Researcher: The target is a MafI family immunity protein from Salmonella, or possibly one domain of it: MDAHILEACTEEVKHILFEEYHFKSIEELWERSLDEEFLAELYQQFKFITEKYGVNGDELDSILDTL

The starting design is a 94-residue minibinder: SNEEFKELAKEALELYEKVMAQAPEVHQRLRKLLKGFYETVREAMRTGSPRVAQRVFELYDMLSRILETILEEGGGSPLASRLRREMAEVIAAQ

How does it sit?

Modeller: All structures and binding outcomes here are computed predictions, not measurements. The binder presents two helices. On the first, L13 lies against target E27, E28 and E31, Y16 hydrogen-bonds to target E27, and E17 pairs with target K24. On the second, R31 and K35 reach target D65, while Y38, V41 and M45 gather around target L34.

Researcher: What does the mutation A9Q do?

Modeller: Predicted binding is far weaker, and the candidate has no reliable pose. Binder A9, on the first helix, only grazes target E31 and L34, so there may be too little room for glutamine.

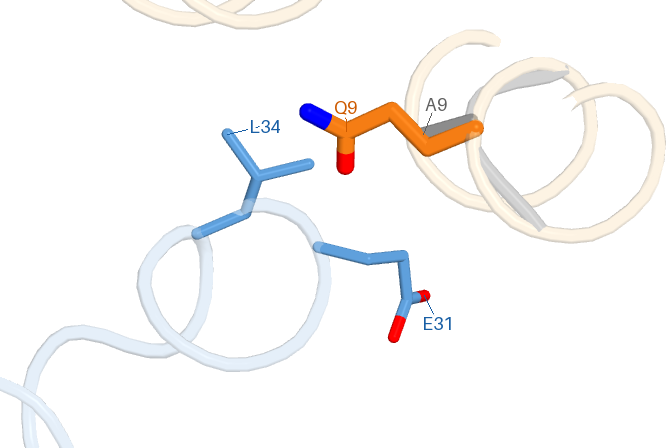
A9Q overlaid on the earlier pose near target E31 and L34, with the old side chain gray, the new one orange and target residues blue. Dashes in these pictures mark polar contacts in a single prediction; the text counts only contacts that most of the models share.

Researcher: And Y38R/M45V?

Modeller: The modelled interaction gets much weaker, with no dependable placement. Binder Y38 covers target W30, E31 and L34, and M45 also meets that leucine. One loses its ring and the other its reach, but their effects can't be separated here.

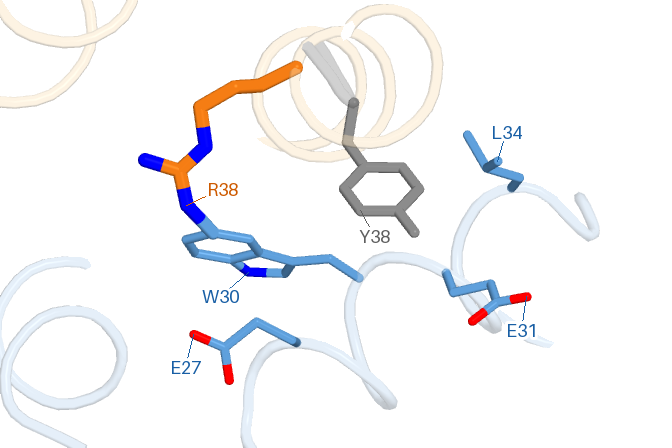
Y38R beside target W30, E31 and L34.

Researcher: What about R31W?

Modeller: It is predicted to weaken binding greatly. Binder R31 rests against target D65 and hydrogen-bonds to the backbone of target L64 and D65. Tryptophan finds no convincing pose, perhaps because a rigid, neutral ring suits this acidic site poorly.

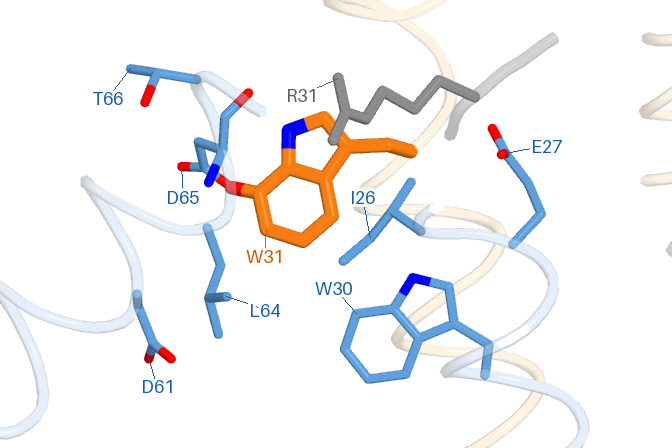
R31W near target W30, L64 and D65.

Researcher: R31M, then?

Modeller: Predicted binding is weaker, and the pose is uncertain. Methionine is long and flexible like arginine, but lacks its charge and cannot donate those hydrogen bonds, so shape alone seems insufficient.

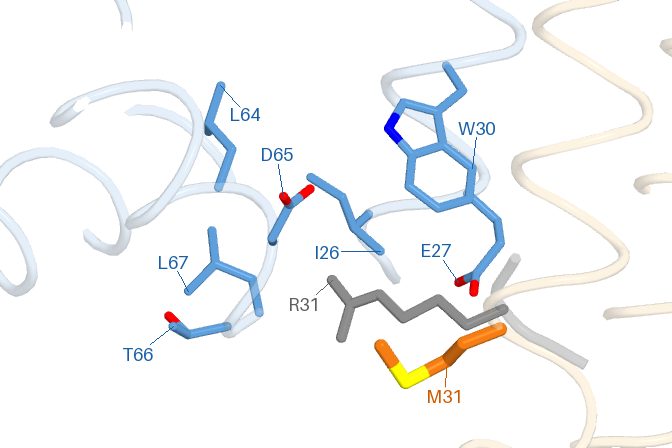
R31M near target W30, L64 and D65.

Researcher: How does Y38R fare alone?

Modeller: The modelled interaction gets far weaker, without a trustworthy pose, so this mutation is damaging even with M45 intact. Arginine might complement target E31, but probably replaces the ring poorly against nonpolar W30 and L34.

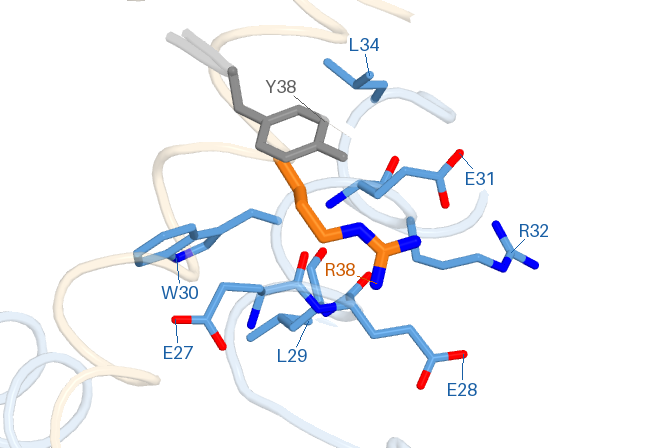
Y38R overlaid on the earlier pose, near target W30, E31 and L34.

Researcher: What happens with R31F/R42A?

Modeller: Predicted binding is much weaker, and the placement is unresolved. Phenylalanine cannot make binder R31's backbone bonds, while alanine trims a side chain that brushes target W30, S33 and L34. Either could contribute.

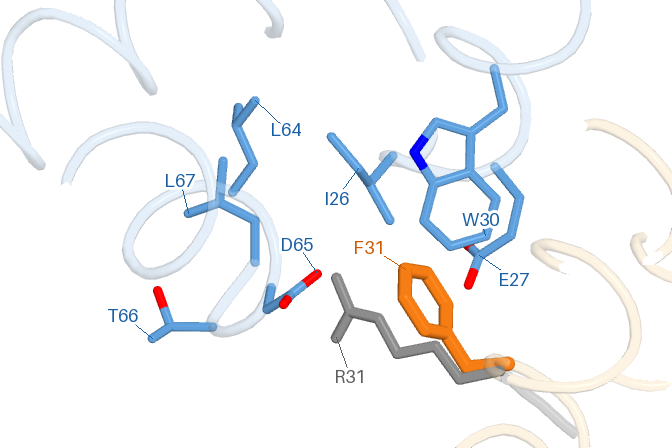
R31F overlaid on the earlier pose, near target W30, L64 and D65.

Researcher: And Y16F?

Modeller: This is predicted to weaken binding sharply, leaving no credible pose. Binder Y16 both leans on and hydrogen-bonds to target E27. Only the hydroxyl is removed, which suggests that the carboxylate wants a polar partner beside it.

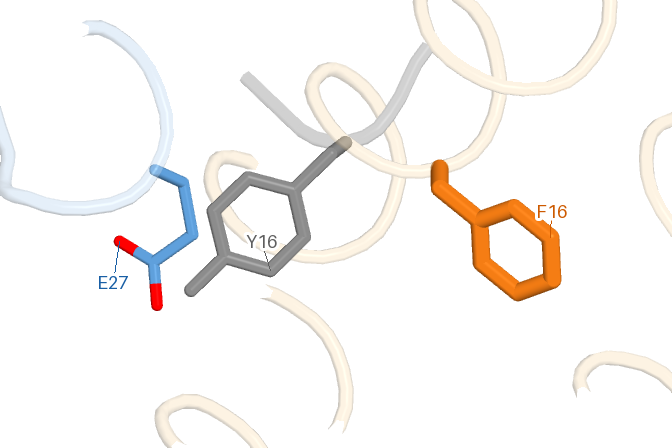
Y16F overlaid on the earlier pose, beside target E27.

Researcher: What does L13W do?

Modeller: Predicted binding is essentially unchanged. Tryptophan meets target E27, E28 and E31, as leucine does. Binder H27 gains a hydrogen bond to target E27, and binder R31 reaches target W30. However, binder Y16 loses its hydrogen bond and E17 its salt bridge, so gains and losses may cancel. The starting design remains the current lead.

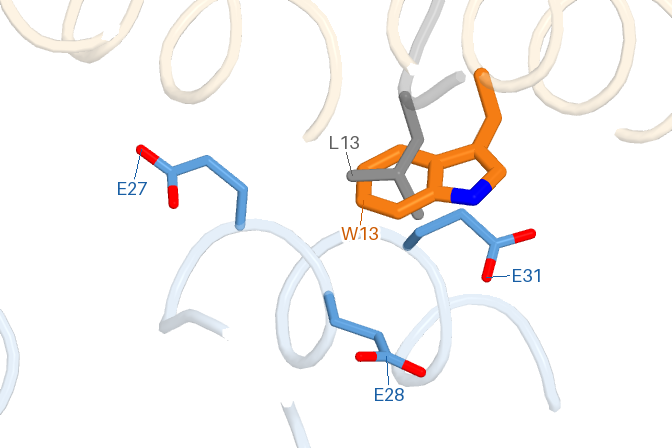
L13W beside target E27, E28 and E31.

Researcher: How about R31K?

Modeller: The modelled interaction gets stronger. Lysine gives up arginine's bonds to target L64 and D65, lying instead along target E27 and W30 and hydrogen-bonding to the backbone of target L67. Binder H27 also bonds to target E27. The slimmer side chain seems to fit better while keeping the positive charge. This becomes the current lead.

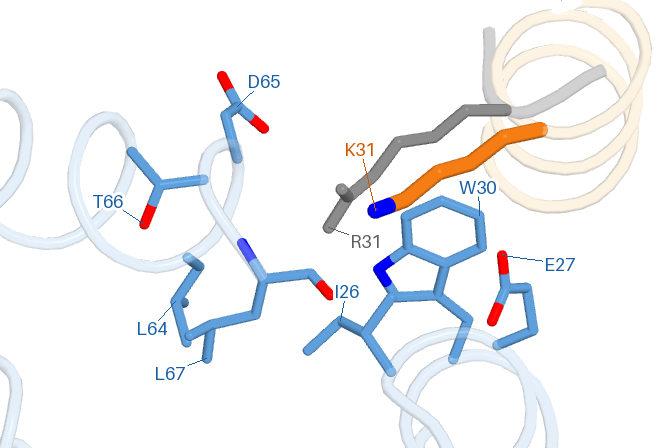
R31K among target E27, W30, D65 and L67.

Researcher: From there, K31F?

Modeller: Predicted binding is far weaker, with no settled pose. A ring could in principle contact target W30, but it has neither lysine's charge near target E27 nor a donor for the L67 backbone.

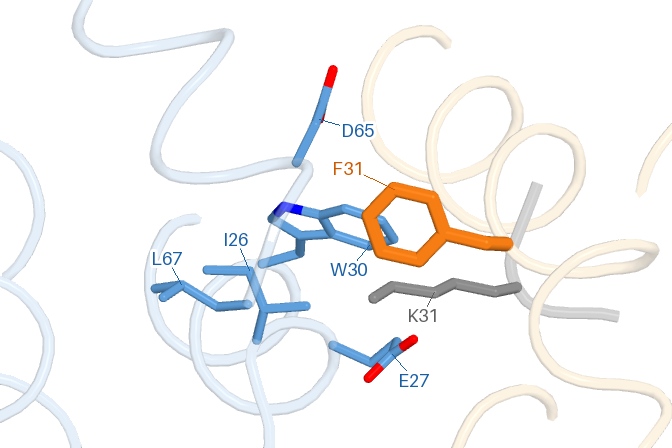
K31F near target E27, W30 and L67.

Researcher: And K35E?

Modeller: The modelled interaction gets much weaker, and no reliable pose emerges. Binder K35, on the second helix, lies against target W30 and forms a salt bridge with target D65. Reversing its charge probably turns that attraction into repulsion.

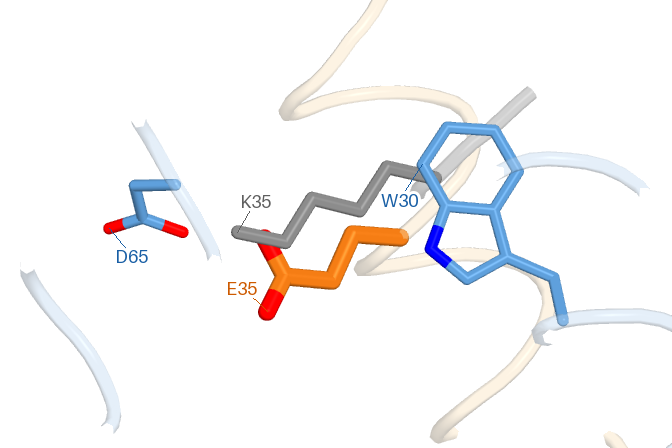
K35E near target W30 and D65.

Researcher: What about Y38F/S81D?

Modeller: The pair is predicted to weaken binding. Binder F38 keeps target W30 and E31 but loses L34. Binder K31 leaves target E27 and W30 and gains a bond to the D65 backbone, and binder H27's hydrogen bond disappears. Position 81, on the fourth helix, has no lasting target contact either way. The missing hydroxyl is a plausible cause, but it isn't isolated.

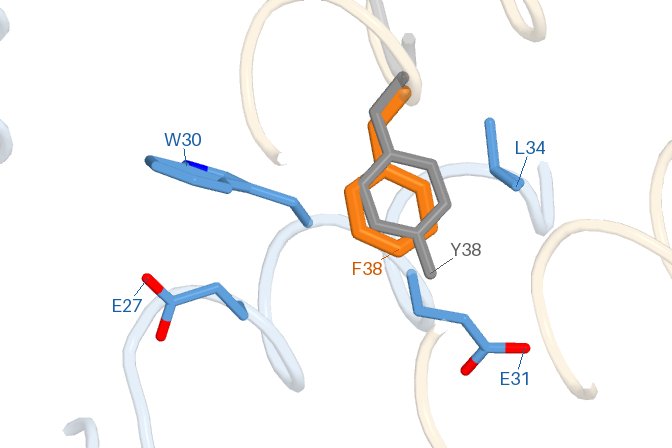
Y38F beside target W30, E31 and L34.

Researcher: How does K35R fare?

Modeller: Predicted binding is weaker. Arginine keeps target W30 and D65 and even adds a salt bridge to target D61. But binder K31 again loses target E27 and W30 while bonding to the D65 backbone, and binder H27 lets go of E27. The extra bridge apparently doesn't repay the disturbance to its neighbours.

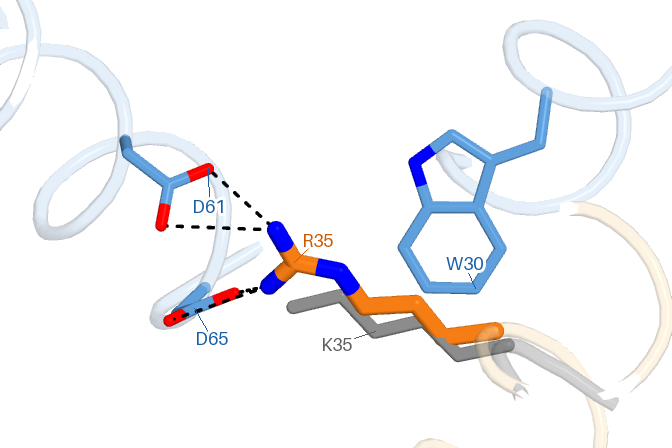
K35R near target W30, D61 and D65.

Researcher: And the binder's L34Q?

Modeller: It is predicted to weaken binding greatly, with the pose left in doubt. This second-helix leucine sits against target E27. Although that partner is charged, the leucine may supply nonpolar packing that glutamine cannot.

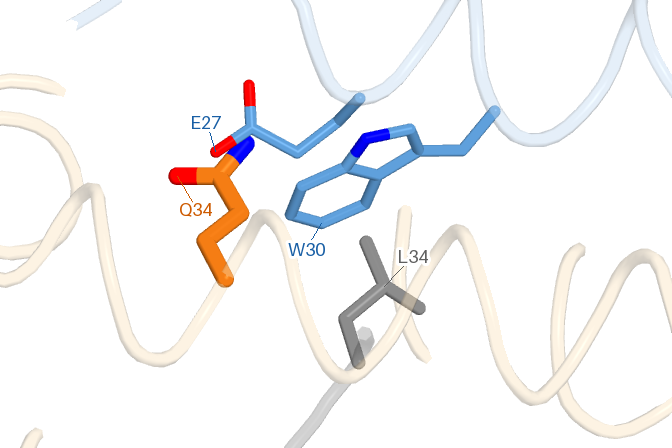
Binder L34Q overlaid on the earlier pose, near target E27 and W30.

Researcher: What does K31S do?

Modeller: The modelled interaction gets weaker. Serine hydrogen-bonds to target E27, but loses lysine's packing against E27 and W30 and its bond to target L67. It seems too short to span the site.

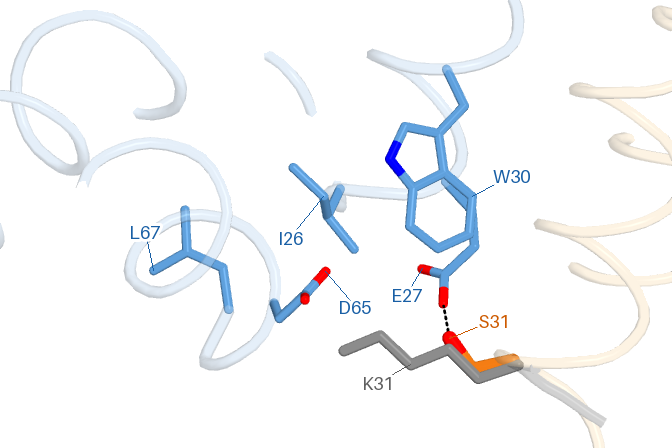
K31S near target E27, W30 and L67.

Researcher: And A9I/K31N?

Modeller: Predicted binding is much weaker, and the complex has no convincing arrangement. Isoleucine may crowd target E31 and L34, while asparagine lacks lysine's reach and charge. I can't apportion the loss.

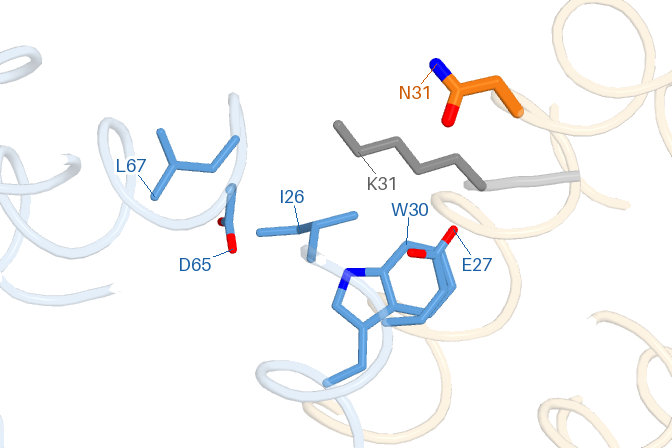
K31N near target E27, W30 and L67.

Researcher: What about A9G/V41A?

Modeller: Together they are predicted to strengthen binding. Binder G9 skims target E31 and L34, as alanine does, and A41 touches that leucine more lightly than valine. Binder K6 now meets it too, although binder H27's hydrogen bond is lost. Smaller side chains may let the helices settle around target L34, but neither mutation can take sole credit. Both join R31K in the current lead.

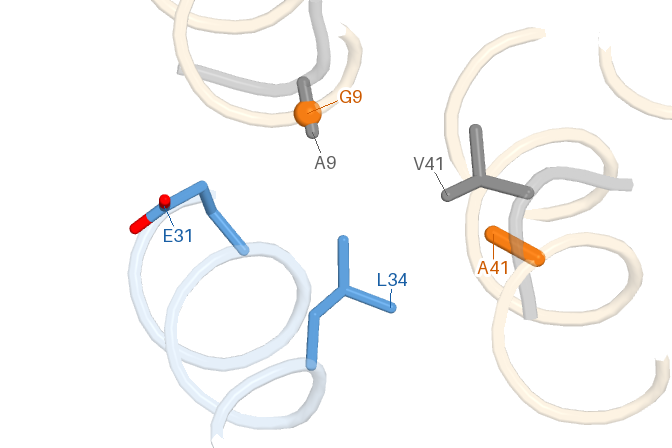
A9G/V41A near target E31 and L34.

Researcher: And L79R?

Modeller: The modelled interaction gets stronger, so this is carried forward. Binder position 79, on the fourth helix, makes no persistent target contact as either residue. Binder H27 regains its bond to target E27, and added positive charge might suit this acidic target, but the contacts don't really explain the gain.

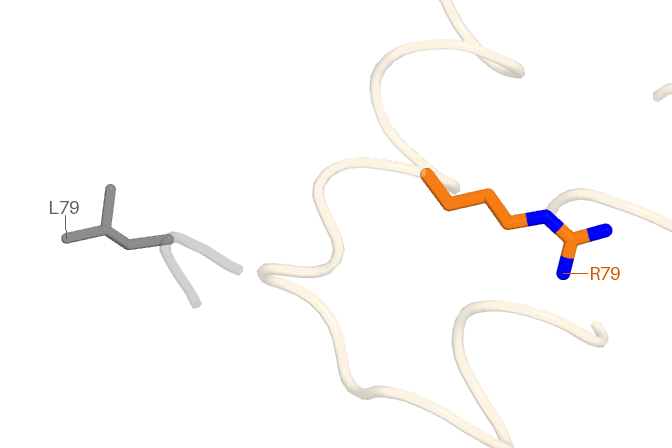
L79R with the old binder overlaid on the new pose, and no target residue close enough to draw.

Researcher: Which design is best overall?

Modeller: The one carrying A9G/R31K/V41A/L79R, with a confidently modelled interface and far stronger predicted binding than the start: SNEEFKELGKEALELYEKVMAQAPEVHQRLKKLLKGFYETAREAMRTGSPRVAQRVFELYDMLSRILETILEEGGGSPRASRLRREMAEVIAAQ

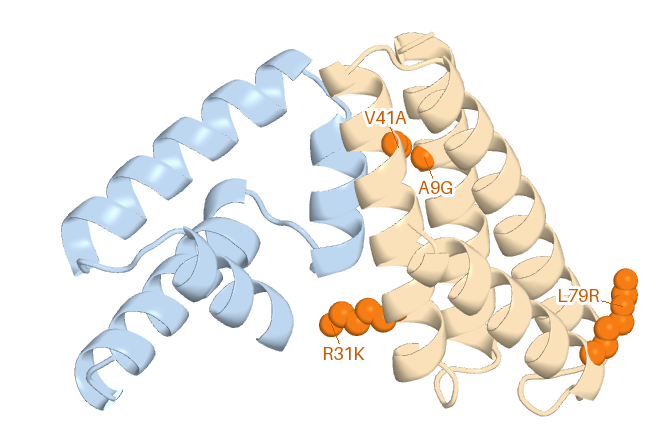
The final complex, with the target pale blue, the binder pale orange and side chains that differ from the start as orange spheres.

Researcher: So what does this target want from a binder?

Modeller: The predictions favor nonpolar cover for target W30 and L34, with positive charges and hydrogen-bond donors for the surrounding acids. On the binder, that means lysine at 31, reaching target E27, W30 and L67, and lysine at 35, pairing with target D65. It means tyrosine at 16 and leucine at 34 against target E27, and tyrosine at 38 across target W30, E31 and L34. Around target L34, they favor small residues at binder 9 and 41, taken as a pair, with K6 and M45 alongside. Binder 13 accepts leucine or tryptophan, and arginine at 79 helps for unclear reasons.

They disfavor bulk at binder 9, removing the hydroxyl at 16, neutral replacements at 31, glutamine at 34, glutamate at 35 and arginine at 38. Even arginine for lysine fares worse at 31 and 35, so the side chain's shape appears to matter as well as its charge.